Changes to a nanobody designed against Lectin ADEL-like

The target is Lectin ADEL-like, from Lingula unguis.

Target sequence: MEGQMMVVFSLCLIGMWGTSEAVTGIFDCDSNGYQYKSCCTGVRGISASVMTKRSRSSCDAGYSFAVNGCSLWVNHGCRARFYVNFNCRNVKTSNADCSSRNYKYAECPVGGVITSINVAKKHSRSSCDFNKSFGFLANKIWVDDGCRATFTVQYCADRKCSC

Starting nanobody, numbered sequentially along its chain: QVQLQESGGGLVQAGGSLRLTCALSERPSNIFAMGWFRQPPGKEREFVASLLWNGDFTHYTDSVKGRFTISRDNAENTLYLQMNSLKTEDTAVYYCAAGQSLLTTTPESYQYWGQGTQVTVSS

In silico complex, binder last:
């Protein structure tokens, strides 16, 4: 009885402190008018990397962008889409419906920063094509051009980091 | 259709080096990640290294940090694994993988797999 209870207790304690996963989220942040901008990510970022630059101005780590606490900042005219690397303890998978009605853009939030998306079931006659009529950014599914579907998403369900 | 082909495996003495190459037939925009996995004799497939194709983020399993380097050549659609200071425990079949997820360290995040290349490290 004591040995089995101690083993169960030890396993429960270990289970409560399970390993975190290194994950990445996608965020937009724009220095408009060459001014400093802080964009809340809701995650404690370790580092950021430029995914897609939109500005003529350069985007240089530490000079015109970086993570800081629960935010990503930009400056000096850097406008870009970024990867932000962070640790996540609770990666969850769920289904979410998101529908572009009248061929118009729509966003559908989920329970945390999204790390993957797949079409589970298409509901529209219109196609659902990644980066054309659907995708994700931060904690939101986006749809456009009449794409209506149930999506399977993975996201970080950890408590949001307060900006 | 994304197809992956590994090459560069072989027999090498402990302490030696080997460079694995993975050729991609194409890279659609929904492929975020590329990775190397390995399956040692009689063991489960395990993570080795990964990168995000459009960025500077890389990740390594602890046992290969400082010895292995993952890299890519965008113009050639090619992924590399430079393996230095090889040990006998690095003996495995090495697999290249491509995935649509930003969670890069688990095999379930990868939808496309190569056939594998054997690496054998002798003492």
């Amino acid at each position: 009885m004591e040995g089995q209870m101690m083993v169960v207790f030890s396993l429960c304690l270990i289970g409560m402190w399970g390993t975190s996963e290194a994950v990445t989220g996608i965020f937009d942040c724009d220095s408009n008018g060459y001014q400093y901008k802080s964009c809340c990510t809701g995650v404690r970022g370790i580092s950021a990397s430029v995914m897609t630059k939109r500005s003529r101005s350069s985007c240089d780590a530490g000079y015109s962008f970086a993570v800081n606490g629960c935010s990503l900042w930009v400056n000096h005219g850097c406008r870009a889409r970024f990867y932000v690397n962070f640790n996540c303890r609770n990666v969850k998978t769920s289904n979410a419906d998101c529908s572009s009605r009248n061929y118009k853009y729509a966003e559908c939030p989920v329970g945390g920063v999204i790390t993957s998306i797949n079409v589970a079931k298409k509901h529209s006659r219109s196609s659902c094509d990644f980066n054309k009529s659907f995708g994700f950014l931060a904690n939101k599914i986006w749809v456009d051009d009449g794409c209506r579907a149930t999506f399977t998403v993975q996201y970080c369900a950890d408590r949001k980091c307060s900006c | 259709q994304v197809q992956l082909q590994e090459s560069g495996g072989g027999l090498v003495q402990a302490g030696g080096s080997l460079r694995l190459t993975c050729a991609l037939s194409e890279r659609p925009s929904n492929i975020f990640a590329m990775g190397w996995f390995r399956q040692p004799p009689g063991k489960e497939r395990e993570f080795v290294a990964s990168l995000l194709w459009n960025g500077d983020f890389t990740h390594y399993t602890d046992s290969v940090k400082g010895r292995f380097t993952i890299s890519r050549d965008n113009a050639e659609n090619t992924l590399y694994l430079q393996m230095n200071s090889l040990k006998t425990e690095d003996t495995a079949v090495y697999y290249c993988a491509a995935g649509q997820s930003l969670l890069t360290t688990t095999p379930e995040s990868y939808q496309y797999w190569g056939q594998g290349t054997q690496v054998t490290v002798s003492s």

All structures and outcomes here are computer predictions, and none is a laboratory measurement.

1. The nanobody's D56, in CDR2, makes a backbone hydrogen bond with target S49. What does D56→Y do? The change is predicted to be very harmful, and the starting sequence remains the working design. The candidate cannot be placed reliably on the target, perhaps because a large ring does not fit where the short aspartate sat.

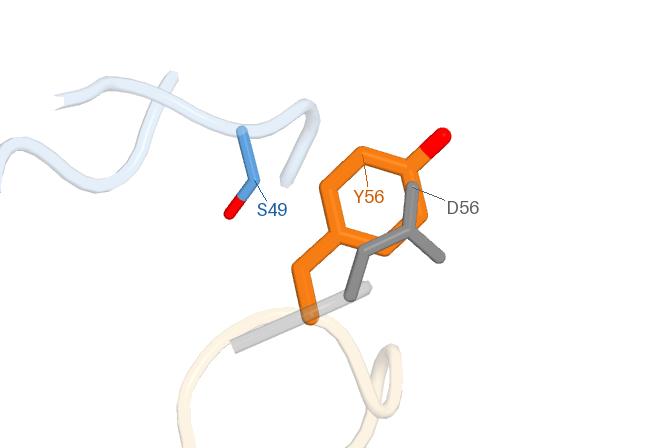
D56→Y beside target S49, with the old side chain in gray, the new one in orange and the target in blue. Only one of the repeated predictions is pictured each time, with dashes for its possible hydrogen bonds; a bond that most other predictions lack is treated as absent in the text.

2. How does F32→D fare, given that this CDR1 phenylalanine rests against target I26, F130 and F136? It scores far below the working design, with no dependable binding position. Aspartate is short, charged and costly to remove from water, which probably makes it a poor partner for these hydrophobic side chains.

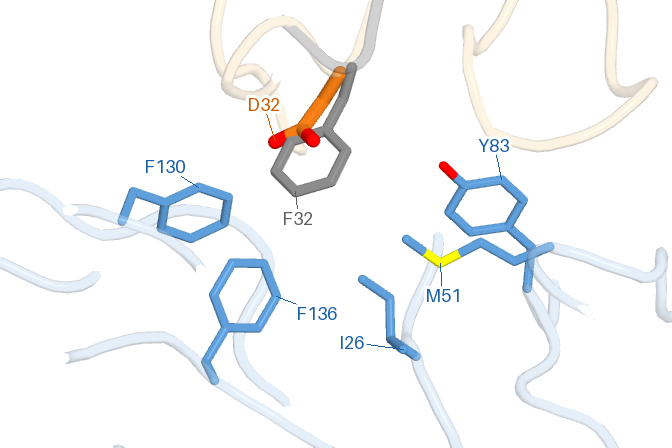
F32→D laid onto the earlier design's pose, with target I26, M51, Y83, F130 and F136.

3. In CDR3, T106 has no consistent contact with the target. What follows from T106→Y? The candidate ranks much worse, and its placement becomes uncertain. No lost threonine contact accounts for this, though a rigid ring may be hard to accommodate here.

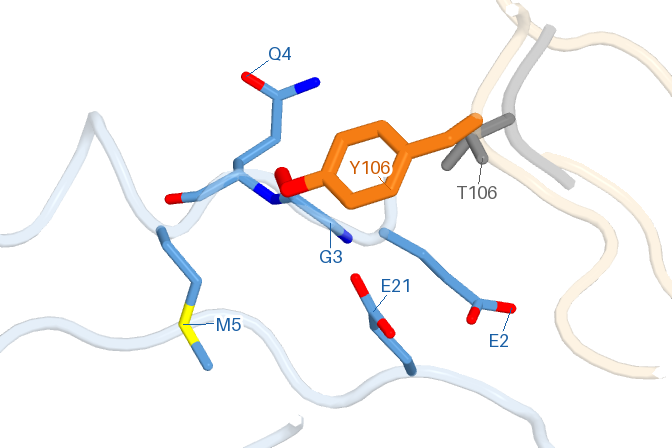
T106→Y with target E2, G3, Q4, M5 and E21.

4. What is the effect of N30→R + L103→F, where N30 in CDR1 lies against target F130 and L103 in CDR3 against target E21? The pair comes out far behind in the prediction and yields no trustworthy complex. Both new side chains are larger and could crowd the interface, but their effects cannot be separated.

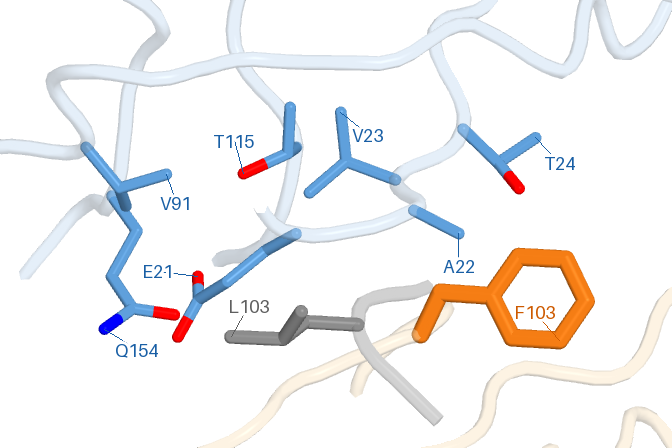
L103→F among target E21, A22, V23, T24, V91, T115 and Q154.

5. L52 in CDR2 meets target T24 and Y83, while the nanobody's L103 meets target E21. Where does L52→G + L103→I rank? It ranks far worse than the working design, without a settled position on the target. Glycine removes the side chain that met the tyrosine, and isoleucine moves a branch next to the backbone. Either could be responsible.

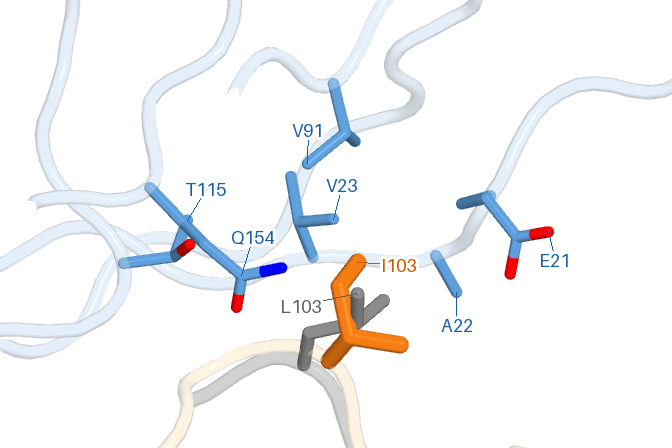
L103→I laid onto the earlier design's pose, near target E21, V23 and V91.

6. S29 in CDR1 grazes target F130 and N131. L102 in CDR3 nestles among target T24, I26, Y83, T115 and F136, and its backbone hydrogen-bonds to that of T115. What comes of S29→R + L102→I? The combination is predicted to be severely damaging, leaving the binding geometry unresolved. Such an enclosed site may need the shape of leucine, although the arginine could also contribute.

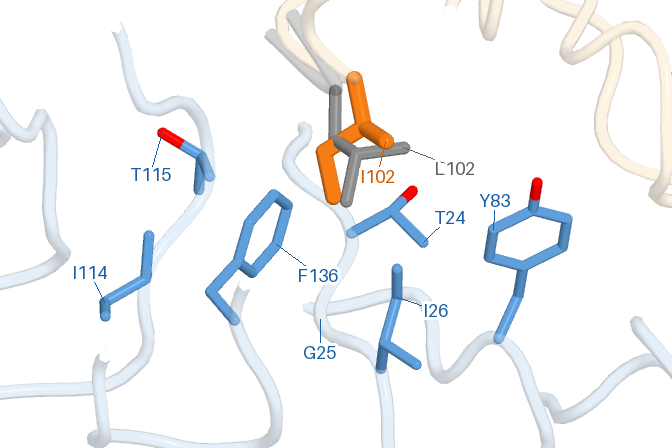
L102→I laid onto the earlier design's pose, among target T24, I26, Y83, T115 and F136.

7. The ring of F57 in CDR2 covers target T24, S47, A48, S49, Y83, V84 and N85. How does F57→I compare? It scores far below the working design, and no reliable interface emerges. Isoleucine branches close to the backbone and may sit awkwardly against this largely polar surface.

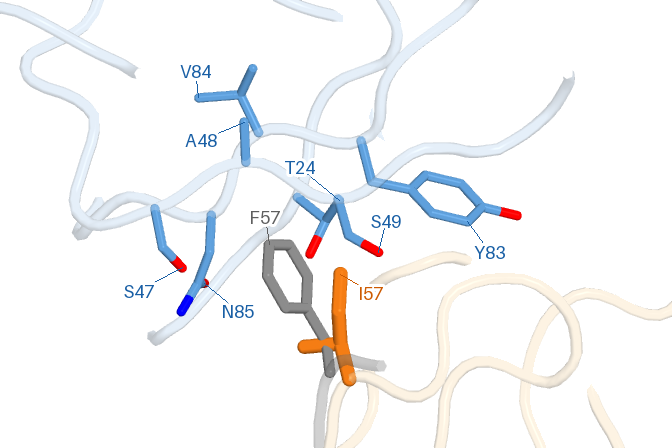
F57→I laid onto the earlier design's pose, facing target T24, S49, Y83 and N85.

8. What happens with S29→T + N30→G in CDR1, where the serine brushes target F130 and N131 and the asparagine leans on F130? The candidate comes out far behind, with its position on the target in doubt. Glycine gives up a contacting side chain and could loosen the loop, but the pair does not show which change matters.

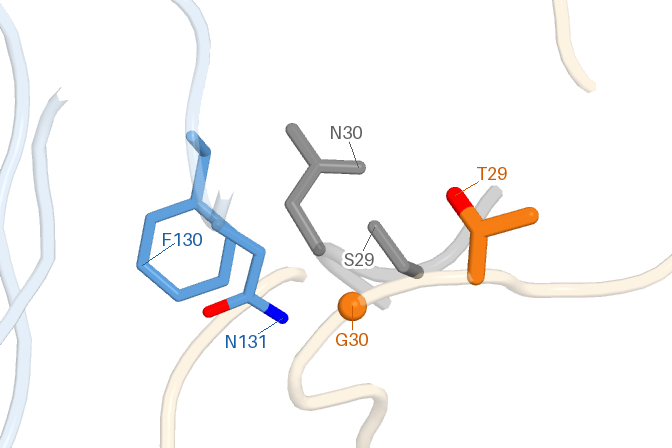
S29→T + N30→G laid onto the earlier design's pose, beside target F130 and N131.

9. What does S29→T do alone, at a nanobody position in only light contact with target F130 and N131? It is predicted to be very harmful, again without a dependable placement. The threonine is therefore enough to cause a large loss without N30→G. The faint contacts do not explain why, though an added methyl group might disturb the shape of CDR1.

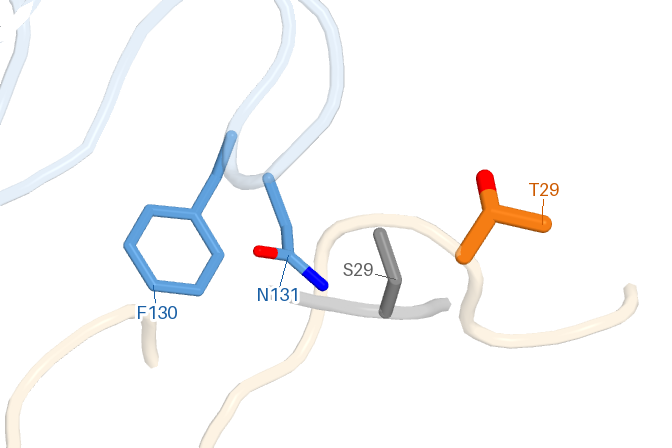
S29→T beside target F130 and N131.

10. How does T106→R fare, replacing the CDR3 threonine that has no lasting partner on the target? It ranks far better and becomes the working design. R106 forms a salt bridge with target E21. Nearby, the nanobody's L102 gains a hydrogen bond between its backbone and that of target T24, and its L103 gains contact with target V23. The long, flexible, positive side chain probably reaches a charge that threonine could not, helping to seat the loop.

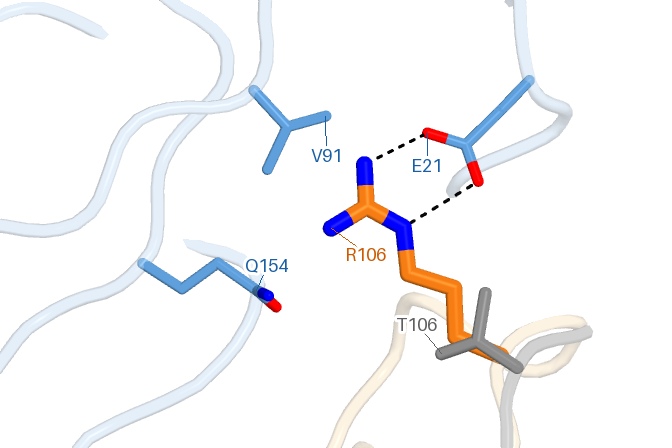
T106→R with target E21, V91 and Q154.

11. The nanobody's L102 now pairs its backbone with those of target T24 and T115, and also fits against T24, I26, Y83, T115 and F136. What does L102→V do? The change is predicted to be highly damaging, and no credible complex results. Valine is shorter and branches earlier, so it may underfill the site and strain the backbone pairing. The earlier candidate containing L102→I is consistent with a need for leucine's shape.

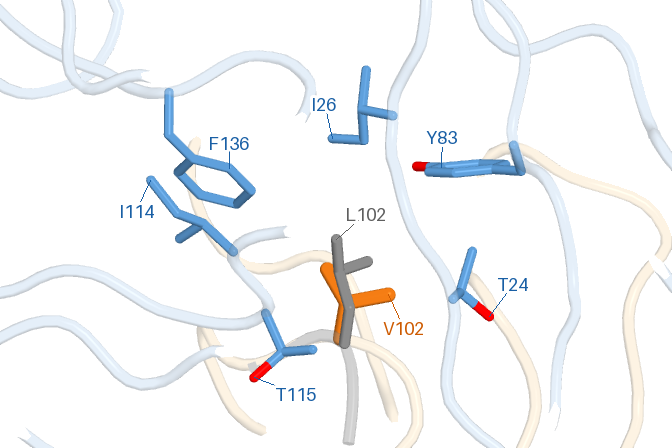
L102→V laid onto the earlier design's pose, among target T24, I26, Y83, I114, T115 and F136.

12. N30 in CDR1 rests on target F130, and N54 in CDR2 skims target V50, M51 and Y83. Where does N30→F + N54→I land? It scores far below the working design, although an interface is still predicted. I54 contacts target M51 and makes a backbone hydrogen bond with Y83, and the nanobody's Q100 gains a hydrogen bond to target N118. However, its F30 only grazes target F130, its F32 loses target I26, and its F57 loses target S47 and A48. The lost packing seems to outweigh the gains, though neither change can be singled out.

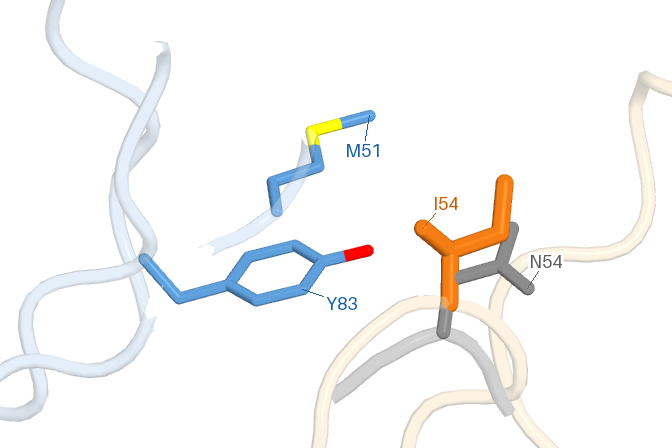
N54→I beside target M51 and Y83.

13. The nanobody's N30 contacts target F130, and its F57 spans target T24, S47 to S49 and Y83 to N85. What results from N30→I + F57→P? The candidate ranks much worse and cannot be positioned with any certainty. Proline restricts the backbone and removes its amide hydrogen, which may distort CDR2, but the isoleucine could matter too.

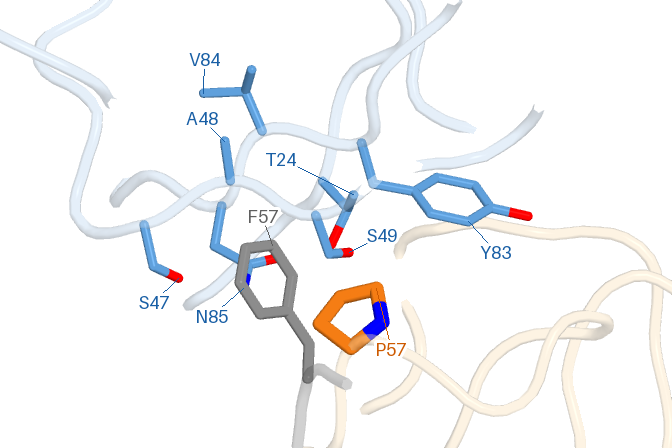
F57→P facing target T24, S49, Y83 and N85.

14. What about F57→N + E108→A, which replaces that same CDR2 ring along with a CDR3 glutamate that has no regular target contact? The pair comes out ahead in the prediction, and both changes join T106→R in the working design. N57 keeps contact with target Y83 and hydrogen-bonds to N85, while A108 still has no steady partner. The nanobody's N54 gains a backbone hydrogen bond with target Y83, and its L102 loses contact with that tyrosine. A compact amide plausibly suits this polar surface, but removing the glutamate's charge may also help, so the credit belongs to the pair.

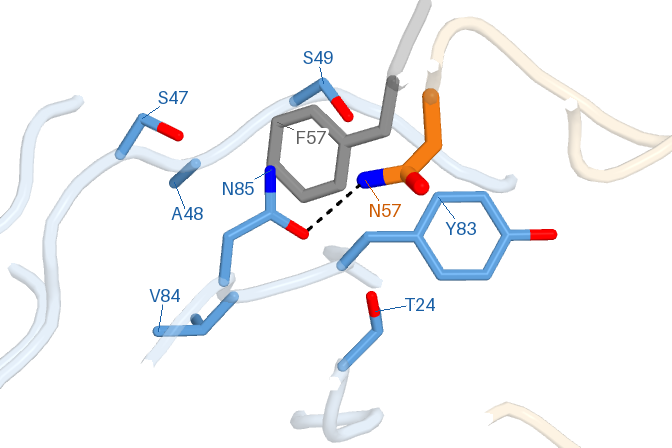
F57→N facing target T24, S49, Y83 and N85.

15. In the working design, F32 lies against target F130 and R106 pairs with target E21. How does F32→Y + R106→H perform? It is predicted to be very harmful, with no reliable binding arrangement. Histidine is shorter than arginine and mostly uncharged, so it probably cannot keep the salt bridge. Tyrosine also brings a hydroxyl toward a hydrophobic patch, and either change could account for the loss.

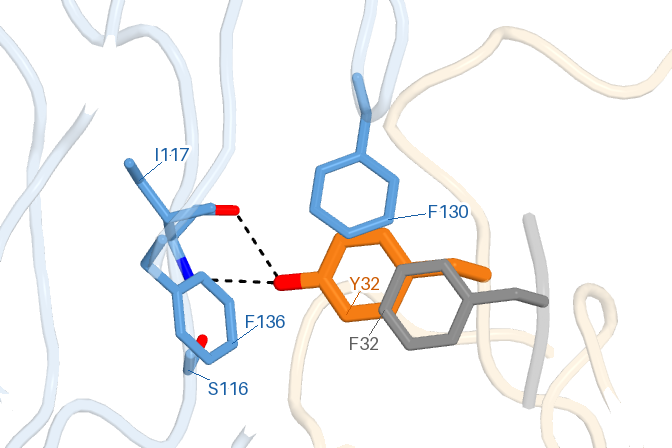
F32→Y with target S116, I117, F130 and F136.

16. The nanobody's S29 lightly touches target F130, and its L103 now sits against target E21, V23 and V91. What follows from S29→L + L103→G? The candidate comes out far behind, its placement unclear. Glycine leaves no side chain to cover the two valines, a likely cost, while leucine enlarges a position where even threonine was damaging.

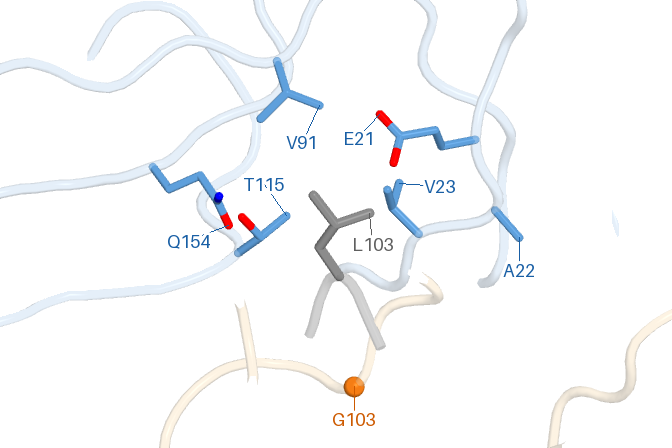
L103→G laid onto the earlier design's pose, near target E21, V23 and V91.

17. What does R106→D do at the CDR3 position that forms the salt bridge with target E21? It scores far below the working design and gives no dependable complex. A short, negative aspartate cannot make that bridge and probably repels the glutamate.

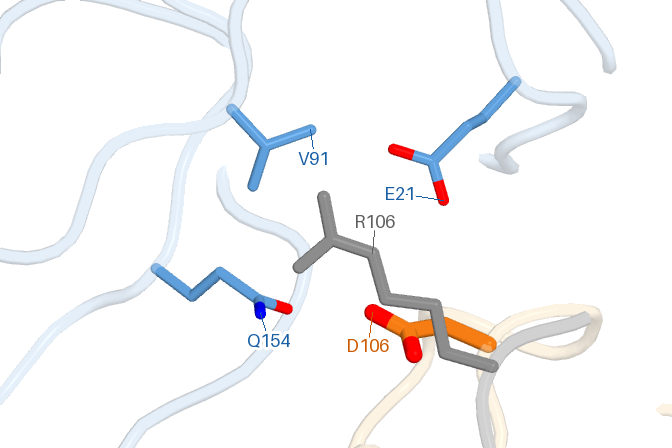
R106→D laid onto the earlier design's pose, with target E21, V91 and Q154.

18. The nanobody's N30 leans on target F130, while its N57 touches target Y83 and hydrogen-bonds to N85. How does N30→R + N57→I rank? It ranks far worse, and its position on the target is uncertain. Isoleucine has no polar side-chain group to offer target N85, and it was also damaging as F57→I. It is a likely cause, though N30→R may add to the loss.

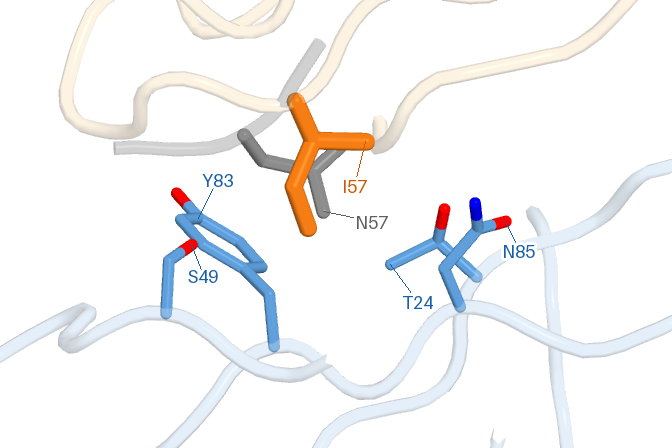
N57→I facing target T24, S49, Y83 and N85.

The best design overall is candidate 14, which carries F57→N + T106→R + E108→A. It ranks far better than the starting nanobody, and its interface is predicted with confidence.

Final nanobody: QVQLQESGGGLVQAGGSLRLTCALSERPSNIFAMGWFRQPPGKEREFVASLLWNGDNTHYTDSVKGRFTISRDNAENTLYLQMNSLKTEDTAVYYCAAGQSLLTTRPASYQYWGQGTQVTVSS

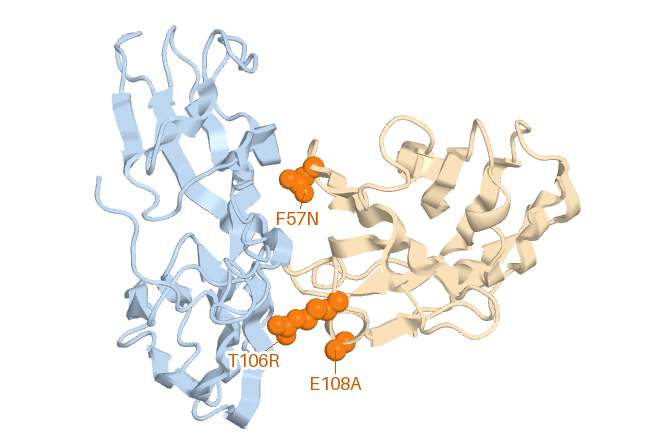
The whole final complex, with the target in pale blue, the nanobody in pale orange and the side chains that differ from the start as orange spheres.

Against this target, the predictions favor a CDR3 that combines a positive charge with closely fitted hydrophobic side chains. Arginine at 106, paired with target E21, is the only change shown to be advantageous on its own. Leucine at 102 fits against target I26 and F136 while its backbone bonds to T24 and T115, and leucine at 103 covers target E21, V23 and V91. The nanobody's polar Q100 and S101 add hydrogen bonds to target N118 and Q154, respectively.

In CDR2, the favored design has L52 against target T24 and Y83, accompanied by small polar residues: N54 bonds to target Y83, D56 to target S49 and V50, and N57, introduced together with A108, to target N85. In CDR1, it keeps a small serine at 29, with N30 and F32 against target F130.

The predictions argue against aspartate at nanobody positions 32 and 106, tyrosine at 56 and 106, and side chains that branch next to the backbone at 29, 57 and 102. Even changes as conservative as S29→T and L102→V are predicted to be very harmful, which suggests that side-chain shape matters here alongside polarity and charge.